# Substitutions in an antibody Fv directed at a TUDOR domain-containing protein

The target was the hypervirulence associated protein TUDOR domain-containing protein from Planctomycetota.

Target sequence: MADWVKRTQAIQVGDTVAYSKAFLQSTGQYTGDVPHARGKVTALQTLGKDVTLAEIEWDKPDLPGRVNVKNLTTARGIALGE

Starting Fv, numbered sequentially along each chain: VH: QVQLLQSGAELVRPGSSVKISCKASGYTFTGYLMHWVKQRPGQGLEWIGQIDPKIGIAHYNGNFRDKATLTADKSSSTAYMHLSSLTSEDSAVYFCARLDLIFLHFDYWGQGTLVTVSA VL: DIQMTQSPASLSVSVGETVTITCRASENINNELIWYQQKQGKSPQLLVYATSLRNDGVPSRFSGSGSGTQYSLKINSLQSEDFGSYYCQHQRGVPVTFGAGTKLEIK

Predicted complex (target, then binder):
């Protein structure tokens, strides 16, 4: 099981999240709003095996409100550079 | 409804340049990455690069770094690709495609722009 | 860079047959595998993503599977509208790469 799976399984409604380092790297988003955005999880939805979507209220404009939890990290992950 | 509408076909001479447009509608343009893909006649798909239209920063396939320049105009919701120093190898259909940020796939594609480079 | 090796390059089959197209990645892509369908003269269209999730409106006769480096698209009971080209793609990082494509032709 990949380390991100263990970390993101703890994501709950009400948590503060950010985009993970791996997501930022995979999309080349090193500058601008995305690497600095923080958001509150308002809902979770499972779509199938190993796919969970989060509804996010972001602190930056024009970011998608639905995000795959695999692409997120938590407050602990933010502190660890994850 | 999301739509990506590309500029029309181009017939150009070797050594010249061309600028292809991709006008987005039906979504927040600055909220998604725009990608460009090349397809030579009867051939497969080749990724050219991406642009973040919110900040105007692009990343390129190394094969296109000296060929393509990607820009975006937020006020018109339009992405552009400039191709320089054209040769017959640049004759192709060029697509713009929007990257979905949930699953990182291209969920909407432009209709394609045919560029023909002919003496 | 991740290379995608797609096979076969072409396939001549009849309506009603079952086809399997394969895609191998040069490294583990952790189920981040996409299939596109492209009909002659048209743009590619999203068919399957996350290995096995069908895009909206895609018939259940299309199914994707695989893990690690090996992935497949299966078309059960081929219909006349299924002829065209199929491409796989990873989304593990920039740069994006595609398989070379599979042209599916009527026999």
């Amino acid at each position: 099981m990949a380390d991100w799976v263990k970390r993101t399984q703890a994501i709950q409604v009400g948590d503060t999240v950010a985009y993970s380092k791996a997501f930022l790297q995979s999309t080349g988003q090193y500058t601008g709003d995305v690497p600095h955005a923080r958001g509150k999880v308002t809902a979770l939805q499972t779509l199938g095996k190993d796919v969970t979507l989060a509804e996010i209220e972001w602190d930056k404009p024009d970011l998608p409100g639905r995000v795959n939890v695999k692409n997120l990290t938590t407050a602990r992950g933010i502190a660890l550079g994850e | 409804q999301v739509q990506l509408l590309q500029s029309g076909a181009e017939l150009v001479r070797p050594g010249s340049s061309v600028k292809i447009s991709c006008k987005a509608s039906g979504y927040t343009f600055t909220g998604y990455l725009m990608h460009w893909v090349k397809q030579r006649p009867g051939q497969g798909l080749e990724w050219i690069g991406q642009i973040d239209p919110k900040i105007g920063i692009a990343h390129y396939n190394g094969n296109f770094r000296d060929k393509a320049t990607l820009t975006a105009d937020k006020s018109s919701s339009t992405a552009y690709m400039h191709l320089s120093s054209l040769t017959s190898e640049d004759s192709a259909v060029y697509f713009c495609a929007r990257l979905d940020l949930i699953f990182l796939h291209f969920d909407y594609w432009g209709q394609g722009t045919l560029v023909t480079v002919s003496a | 860079d991740i290379q995608m090796t797609q096979s076969p390059a072409s396939l001549s089959v009849s309506v009603g047959e079952t086809v399997t197209i394969t895609c191998r990645a040069s490294e583990n892509i952790n189920n981040e595998l996409i299939w596109y369908q492209q009909k002659q003269g048209k743009s590619p269209q999203l068919l399957v993503y996350a290995t096995s999730l069908r895009n909206d409106g895609v018939p259940s006769r299309f199914s994707g599977s695989g893990s690690g480096t090996q992935y497949s698209l299966k078309i059960n009971s081929l219909q006349s509208e299924d002829f065209g080209s199929y491409y796989c793609q990873h989304q593990r990082g920039v740069p994006v790469t595609f398989g070379a494509g599979t042209k599916l032709e009527i026999k």

All structures and effects on binding reported here were computed, and none was measured experimentally.

## The VH loops and accompanying VL contacts

The first design changed VH Lys54 to Phe, Ile55 to Lys and Ile57 to Asn. The original lysine formed a salt bridge with target Asp33 and a hydrogen bond to the target Pro61 backbone, while VH Ile55 rested on target Thr31 and VH Ile57 grazed it. The variant was predicted to perform far worse than the starting Fv, which remained the baseline. No reliable binding geometry emerged, perhaps because phenylalanine could replace neither polar contact.

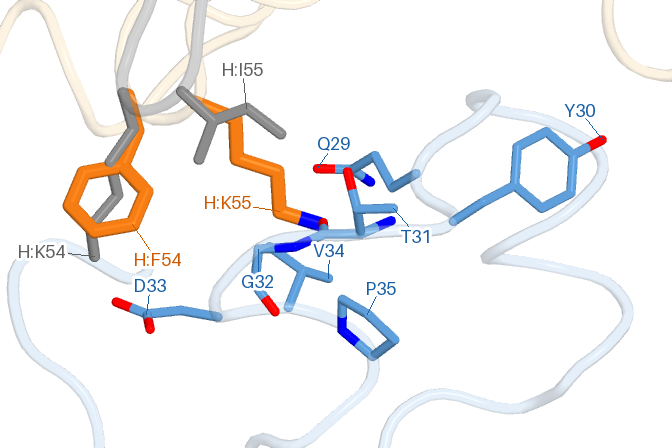
VH Lys54 to Phe and Ile55 to Lys, overlaid on the baseline pose, with old side chains gray, new ones orange and target residues Gln29 through Pro35 blue. These views use one predicted model apiece and draw its polar contacts as dashes; a bond that most other predictions lack is treated as absent in the text.

The next design combined VH Gly31 to Asp with VH Leu101 to Ile. The glycine brushed target Asp62 and Pro64, and the leucine lay against target Phe23 and Pro64. Predicted binding went down sharply. The Fv could not be placed with confidence; repulsion from target Asp62 and a poorly fitting β-branched isoleucine were both plausible causes.

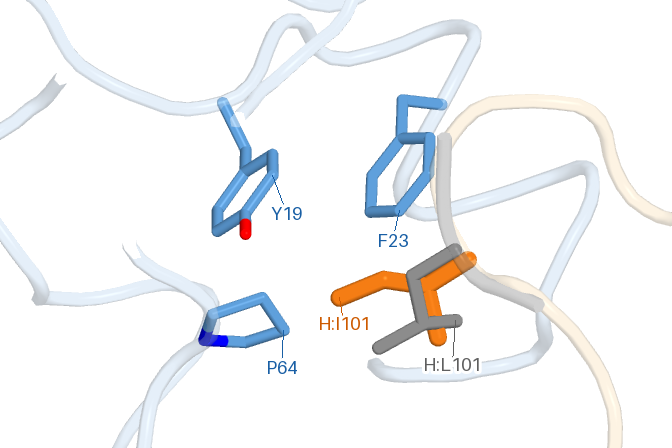
VH Leu101 to Ile, overlaid on the baseline pose beside target Tyr19, Phe23 and Pro64.

VH Gly31 to Tyr was then tried with VL Glu32 to Ile and VL Arg92 to Pro. The glutamate had formed a salt bridge with target Lys70, and the arginine just reached target Ser26. The modelled interaction suffered. The tyrosine hydrogen-bonded to target Asp62, the proline met target Ser26, and target Lys70 contacted the isoleucine and bonded to the VL Asn30 backbone. These gains may not have repaid the lost charge pair.

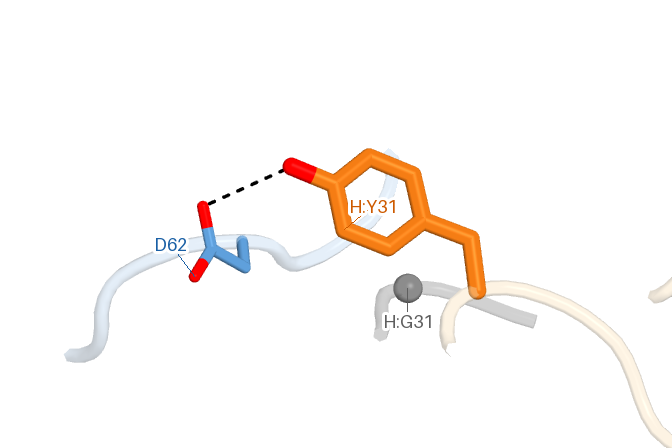
VH Gly31 to Tyr, with target Asp62.

Another design changed VH Gly31 to Pro, Gln50 to Glu and Phe103 to Tyr. The glutamine had hydrogen-bonded to the target Thr27 backbone, and the phenylalanine rested on target Val51. The substitutions appeared to leave computed affinity far lower, with no dependable pose. One possible cause was that charged glutamate, unlike glutamine, cannot donate a hydrogen bond to a backbone carbonyl.

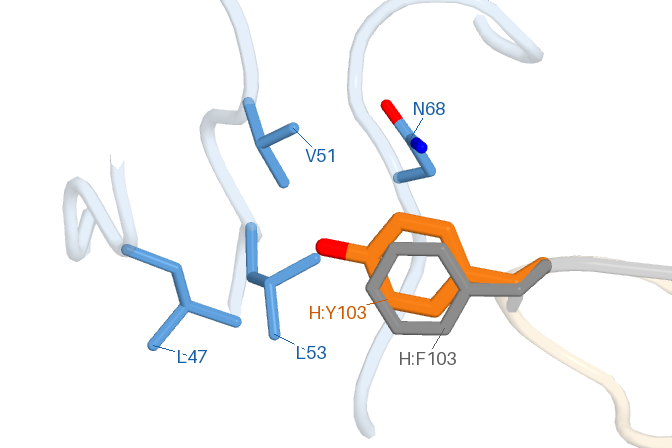
VH Phe103 to Tyr, overlaid on the baseline pose near target Leu47, Val51, Leu53 and Asn68.

VH Ile55 to Val, at the contact with target Thr31, came with VL Leu53 to Ser and VL Val94 to Ala. The two VL residues had lightly touched target Val51 and target Ser26 through Gly28, respectively. In the model, these changes made the Fv much less adherent to the target. Its placement was uncertain, but shortening three nonpolar side chains could have removed useful packing.

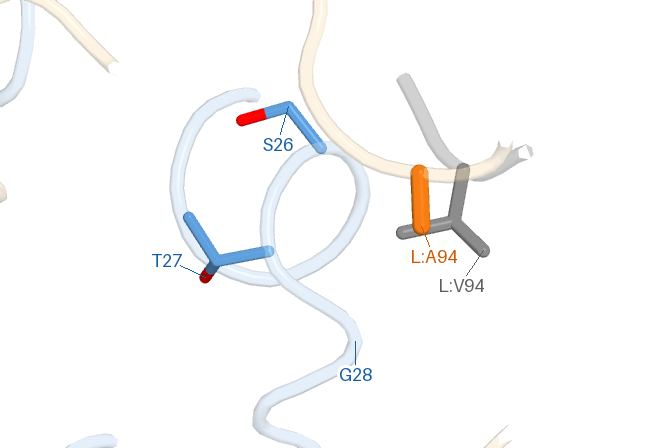
VL Val94 to Ala, overlaid on the baseline pose beside target Ser26, Thr27 and Gly28.

## CDR-H3 and its surroundings

The following design paired VH Ile57 to Ser with VH Leu104 to His. The isoleucine skimmed target Thr31, whereas the leucine sat against target Phe23 and Thr27. The variant performed far worse than the baseline in the prediction. No convincing complex was obtained, possibly because polar histidine suited the phenyl ring less well than leucine did.

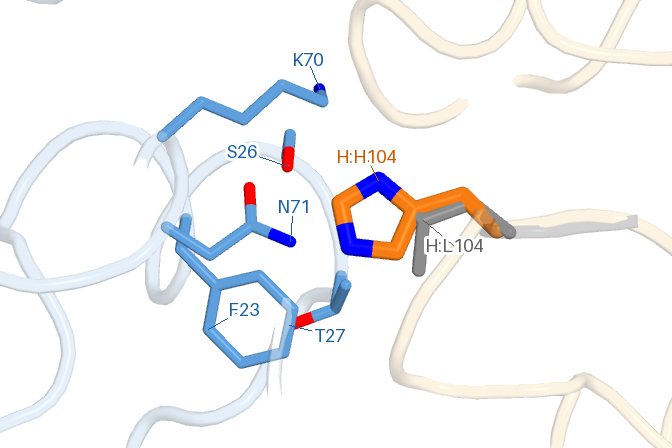
VH Leu104 to His, with target Phe23, Ser26, Thr27, Lys70 and Asn71.

VH Leu99 to Ile and VH Phe103 to Trp altered a marginal contact with target Thr27 and the packing against target Val51. Expected binding fell steeply, and the pose was unresolved. Both enlargements of VH Phe103 had now accompanied large losses, suggesting limited room, although neither was tested alone.

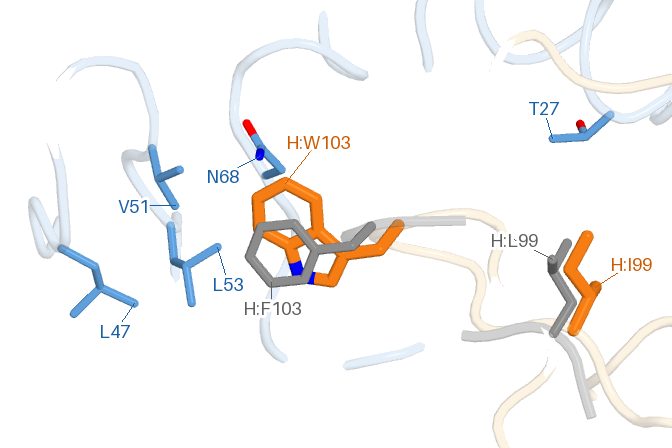
VH Phe103 to Trp and Leu99 to Ile, with target Thr27, Leu47, Val51, Leu53 and Asn68.

## The loops flanking CDR-H3

VH Gly31 to Lys and VH Ile55 to Leu revisited the residues facing target Asp62 and Thr31, respectively. The predicted interaction benefited, and this design became the baseline. The lysine lay against target Asp62 without a salt bridge, and the leucine contacted target Gly32. Complementary charge or a better-fitting leucine could have been responsible.

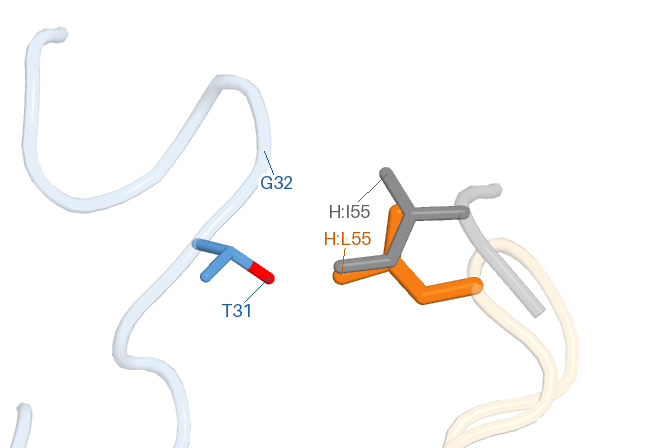
VH Ile55 to Leu, with target Thr31 and Gly32.

On this background, VL Asn30 to Asp was combined with VL Val94 to Asn. The original asparagine grazed target Trp4, and the valine now shared a backbone-to-backbone hydrogen bond with target Ser26. The pair seemed to leave modelled affinity higher, and both substitutions were carried forward. VL Asp30 engaged target Lys70 through a salt bridge and a backbone hydrogen bond, and VH Phe103 gained contact with target Leu53. Since VL Asn94 only brushed target Gln25 and Ser26, the new charge pair was the likelier explanation.

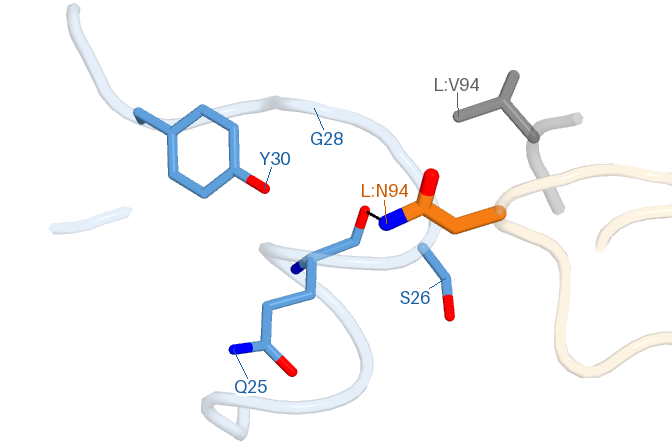
VL Val94 to Asn, with target Gln25, Ser26, Gly28 and Tyr30.

VH Gln50 to Leu and VL Asn94 to His followed, at the hydrogen bond to target Thr27 and the light contact with target Gln25 and Ser26. They rendered the Fv far less prone to bind in the calculation. No pose could be trusted, but a leucine side chain could not have kept that bond, which may have contributed.

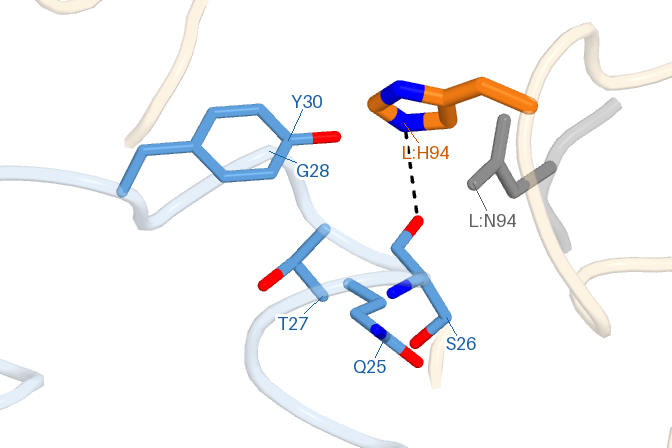
VL Asn94 to His, with target Gln25 through Gly28 and Tyr30.

The next design changed VH Leu33 to Met and VL Leu53 to Val, residues that rested on target Thr27 and Val51, respectively. It was predicted to perform worse than the baseline. The methionine contacted target Gln29 instead, and the valine scarcely reached target Val51. The VH Ile102 backbone gained a hydrogen bond to target Asn68, but VH Lys31 and Phe103 lost their packing with target Asp62 and Leu53. Looser packing overall may have explained the decline.

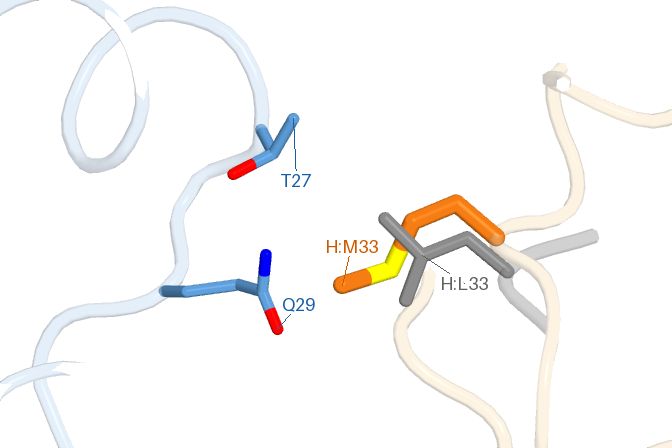
VH Leu33 to Met, with target Thr27 and Gln29.

VH Gln50 to Tyr and VL Asn31 to Tyr replaced residues hydrogen-bonded to the target Thr27 backbone and target Asp50, respectively. Computed binding dropped greatly, and no credible pose was found. Bulky rings may have been unable to reproduce the bonding geometry of the smaller amides.

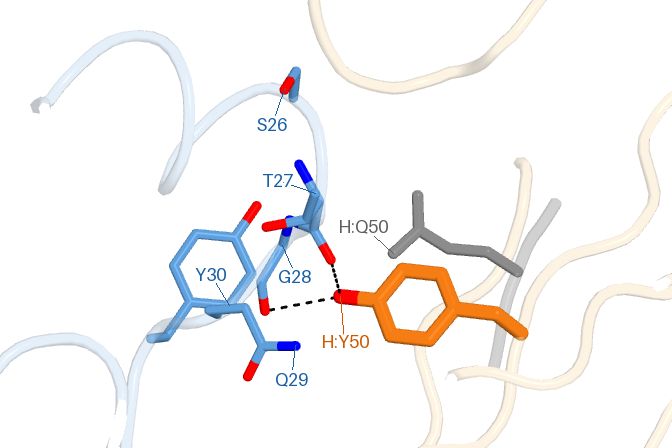
VH Gln50 to Tyr, with target Ser26 through Tyr30.

## CDR-L3, CDR-H2 and adjoining loops

VH Gly56 to Leu, VL Gln91 to Lys and VL Val96 to Ala all involved residues without persistent target contacts. The modelled interaction benefited, and all three entered the baseline. Only the lysine engaged the target, bonding to its Ser26 backbone. VL Arg92 gave up a backbone bond to target Ser26 and settled against target Ala22 and Lys70, while the VH Ile102 backbone bonded to target Asn68. VH Lys31 and Phe103 lost packing with target Asp62 and Leu53. A rearrangement around VL Lys91 plausibly drove the gain, though the other substitutions could have acted indirectly.

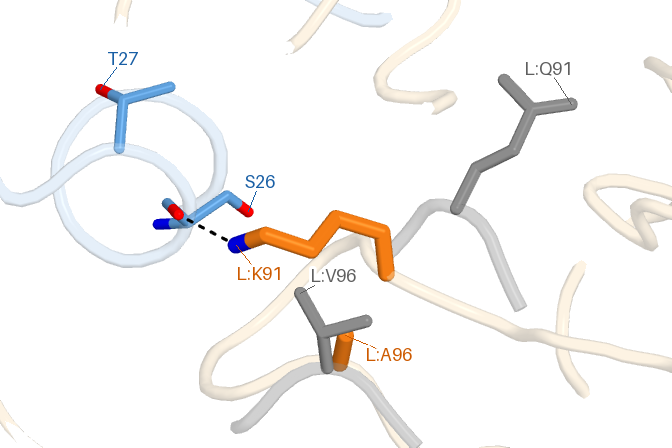
VL Gln91 to Lys and Val96 to Ala, with target Ser26 and Thr27.

VH Lys54 to Arg was next paired with VH Leu99 to Phe. By now the lysine had no stable target contact, and the leucine still grazed target Thr27. The pair appeared to leave predicted affinity much lower. The arginine formed a salt bridge with target Asp33, the phenylalanine remained marginal, and VH Leu101 and Ile102 gained packing with target Thr27 and Arg66. However, their backbone bonds to target Asn71 and Asn68 disappeared, as did the packing of VL Arg92 against target Ala22. The new ring may have displaced CDR-H3.

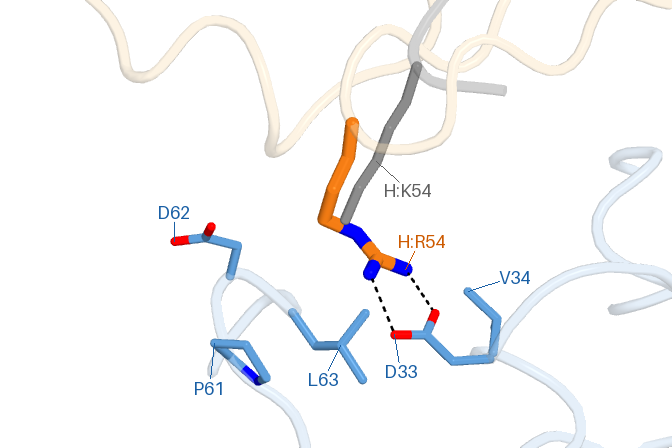
VH Lys54 to Arg, with target Asp33, Val34, Pro61, Asp62 and Leu63.

VL Leu53 to Val was also tried with VL Arg92 to His. The leucine lightly touched target Leu47 and Val51; the arginine lay against target Ala22 and Lys70 and hydrogen-bonded to target Asn71 and the Lys70 backbone. In the model, the substitutions made the Fv far less adherent. The valine had no lasting contact and the histidine only skimmed target Ser26, although VL Asp30 gained packing with target Trp4. Loss of the arginine's network was the most likely cause.

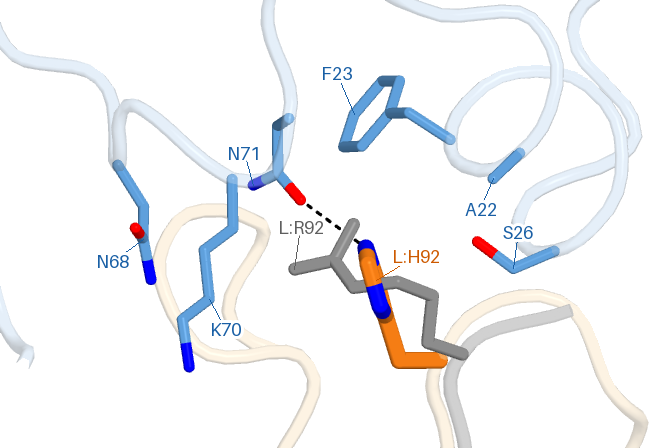
VL Arg92 to His, with target Ala22, Phe23, Ser26, Asn68, Lys70 and Asn71.

## The interface as a whole

The best design carried VH Gly31 to Lys, Ile55 to Leu and Gly56 to Leu, together with VL Asn30 to Asp, Gln91 to Lys, Val94 to Asn and Val96 to Ala. It was predicted to bind far better than the starting Fv, through a confidently modelled interface.

Final sequence: VH: QVQLLQSGAELVRPGSSVKISCKASGYTFTKYLMHWVKQRPGQGLEWIGQIDPKLLIAHYNGNFRDKATLTADKSSSTAYMHLSSLTSEDSAVYFCARLDLIFLHFDYWGQGTLVTVSA VL: DIQMTQSPASLSVSVGETVTITCRASENIDNELIWYQQKQGKSPQLLVYATSLRNDGVPSRFSGSGSGTQYSLKINSLQSEDFGSYYCQHKRGNPATFGAGTKLEIK

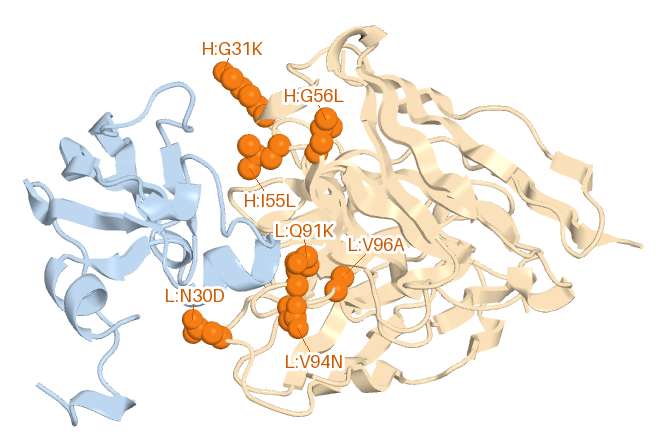
The final complex, with the target pale blue, the Fv pale orange and side chains that differ from the start as orange spheres.

Because substitutions always came in groups, preferences at single positions remained inferences. The predictions favored a nonpolar CDR-H3, with VH Leu101 and Leu104 on target Phe23, VH Phe103 on target Val51, and the loop's backbone bonded to target Asn68 and Asn71. Target Ser26 through Gly28 was best served by backbone hydrogen bonds with VL Lys91, VH Gln50 and VH His59, supported by VH Leu33 packing and the VL Gly93 backbone. Around target Lys70, the favored residues were acidic VL Asp30 and Glu32 and the long, hydrogen-bonding VL Arg92, while the VL Asn31 amide suited target Asp50.

The predictions disfavored designs that replaced VH Gln50 or VL Arg92, shortened VL Leu53, enlarged VH Phe103, or altered the shape or polarity of the CDR-H3 leucines. They favored keeping that core intact and adding complementary charges and hydrogen bonds around it.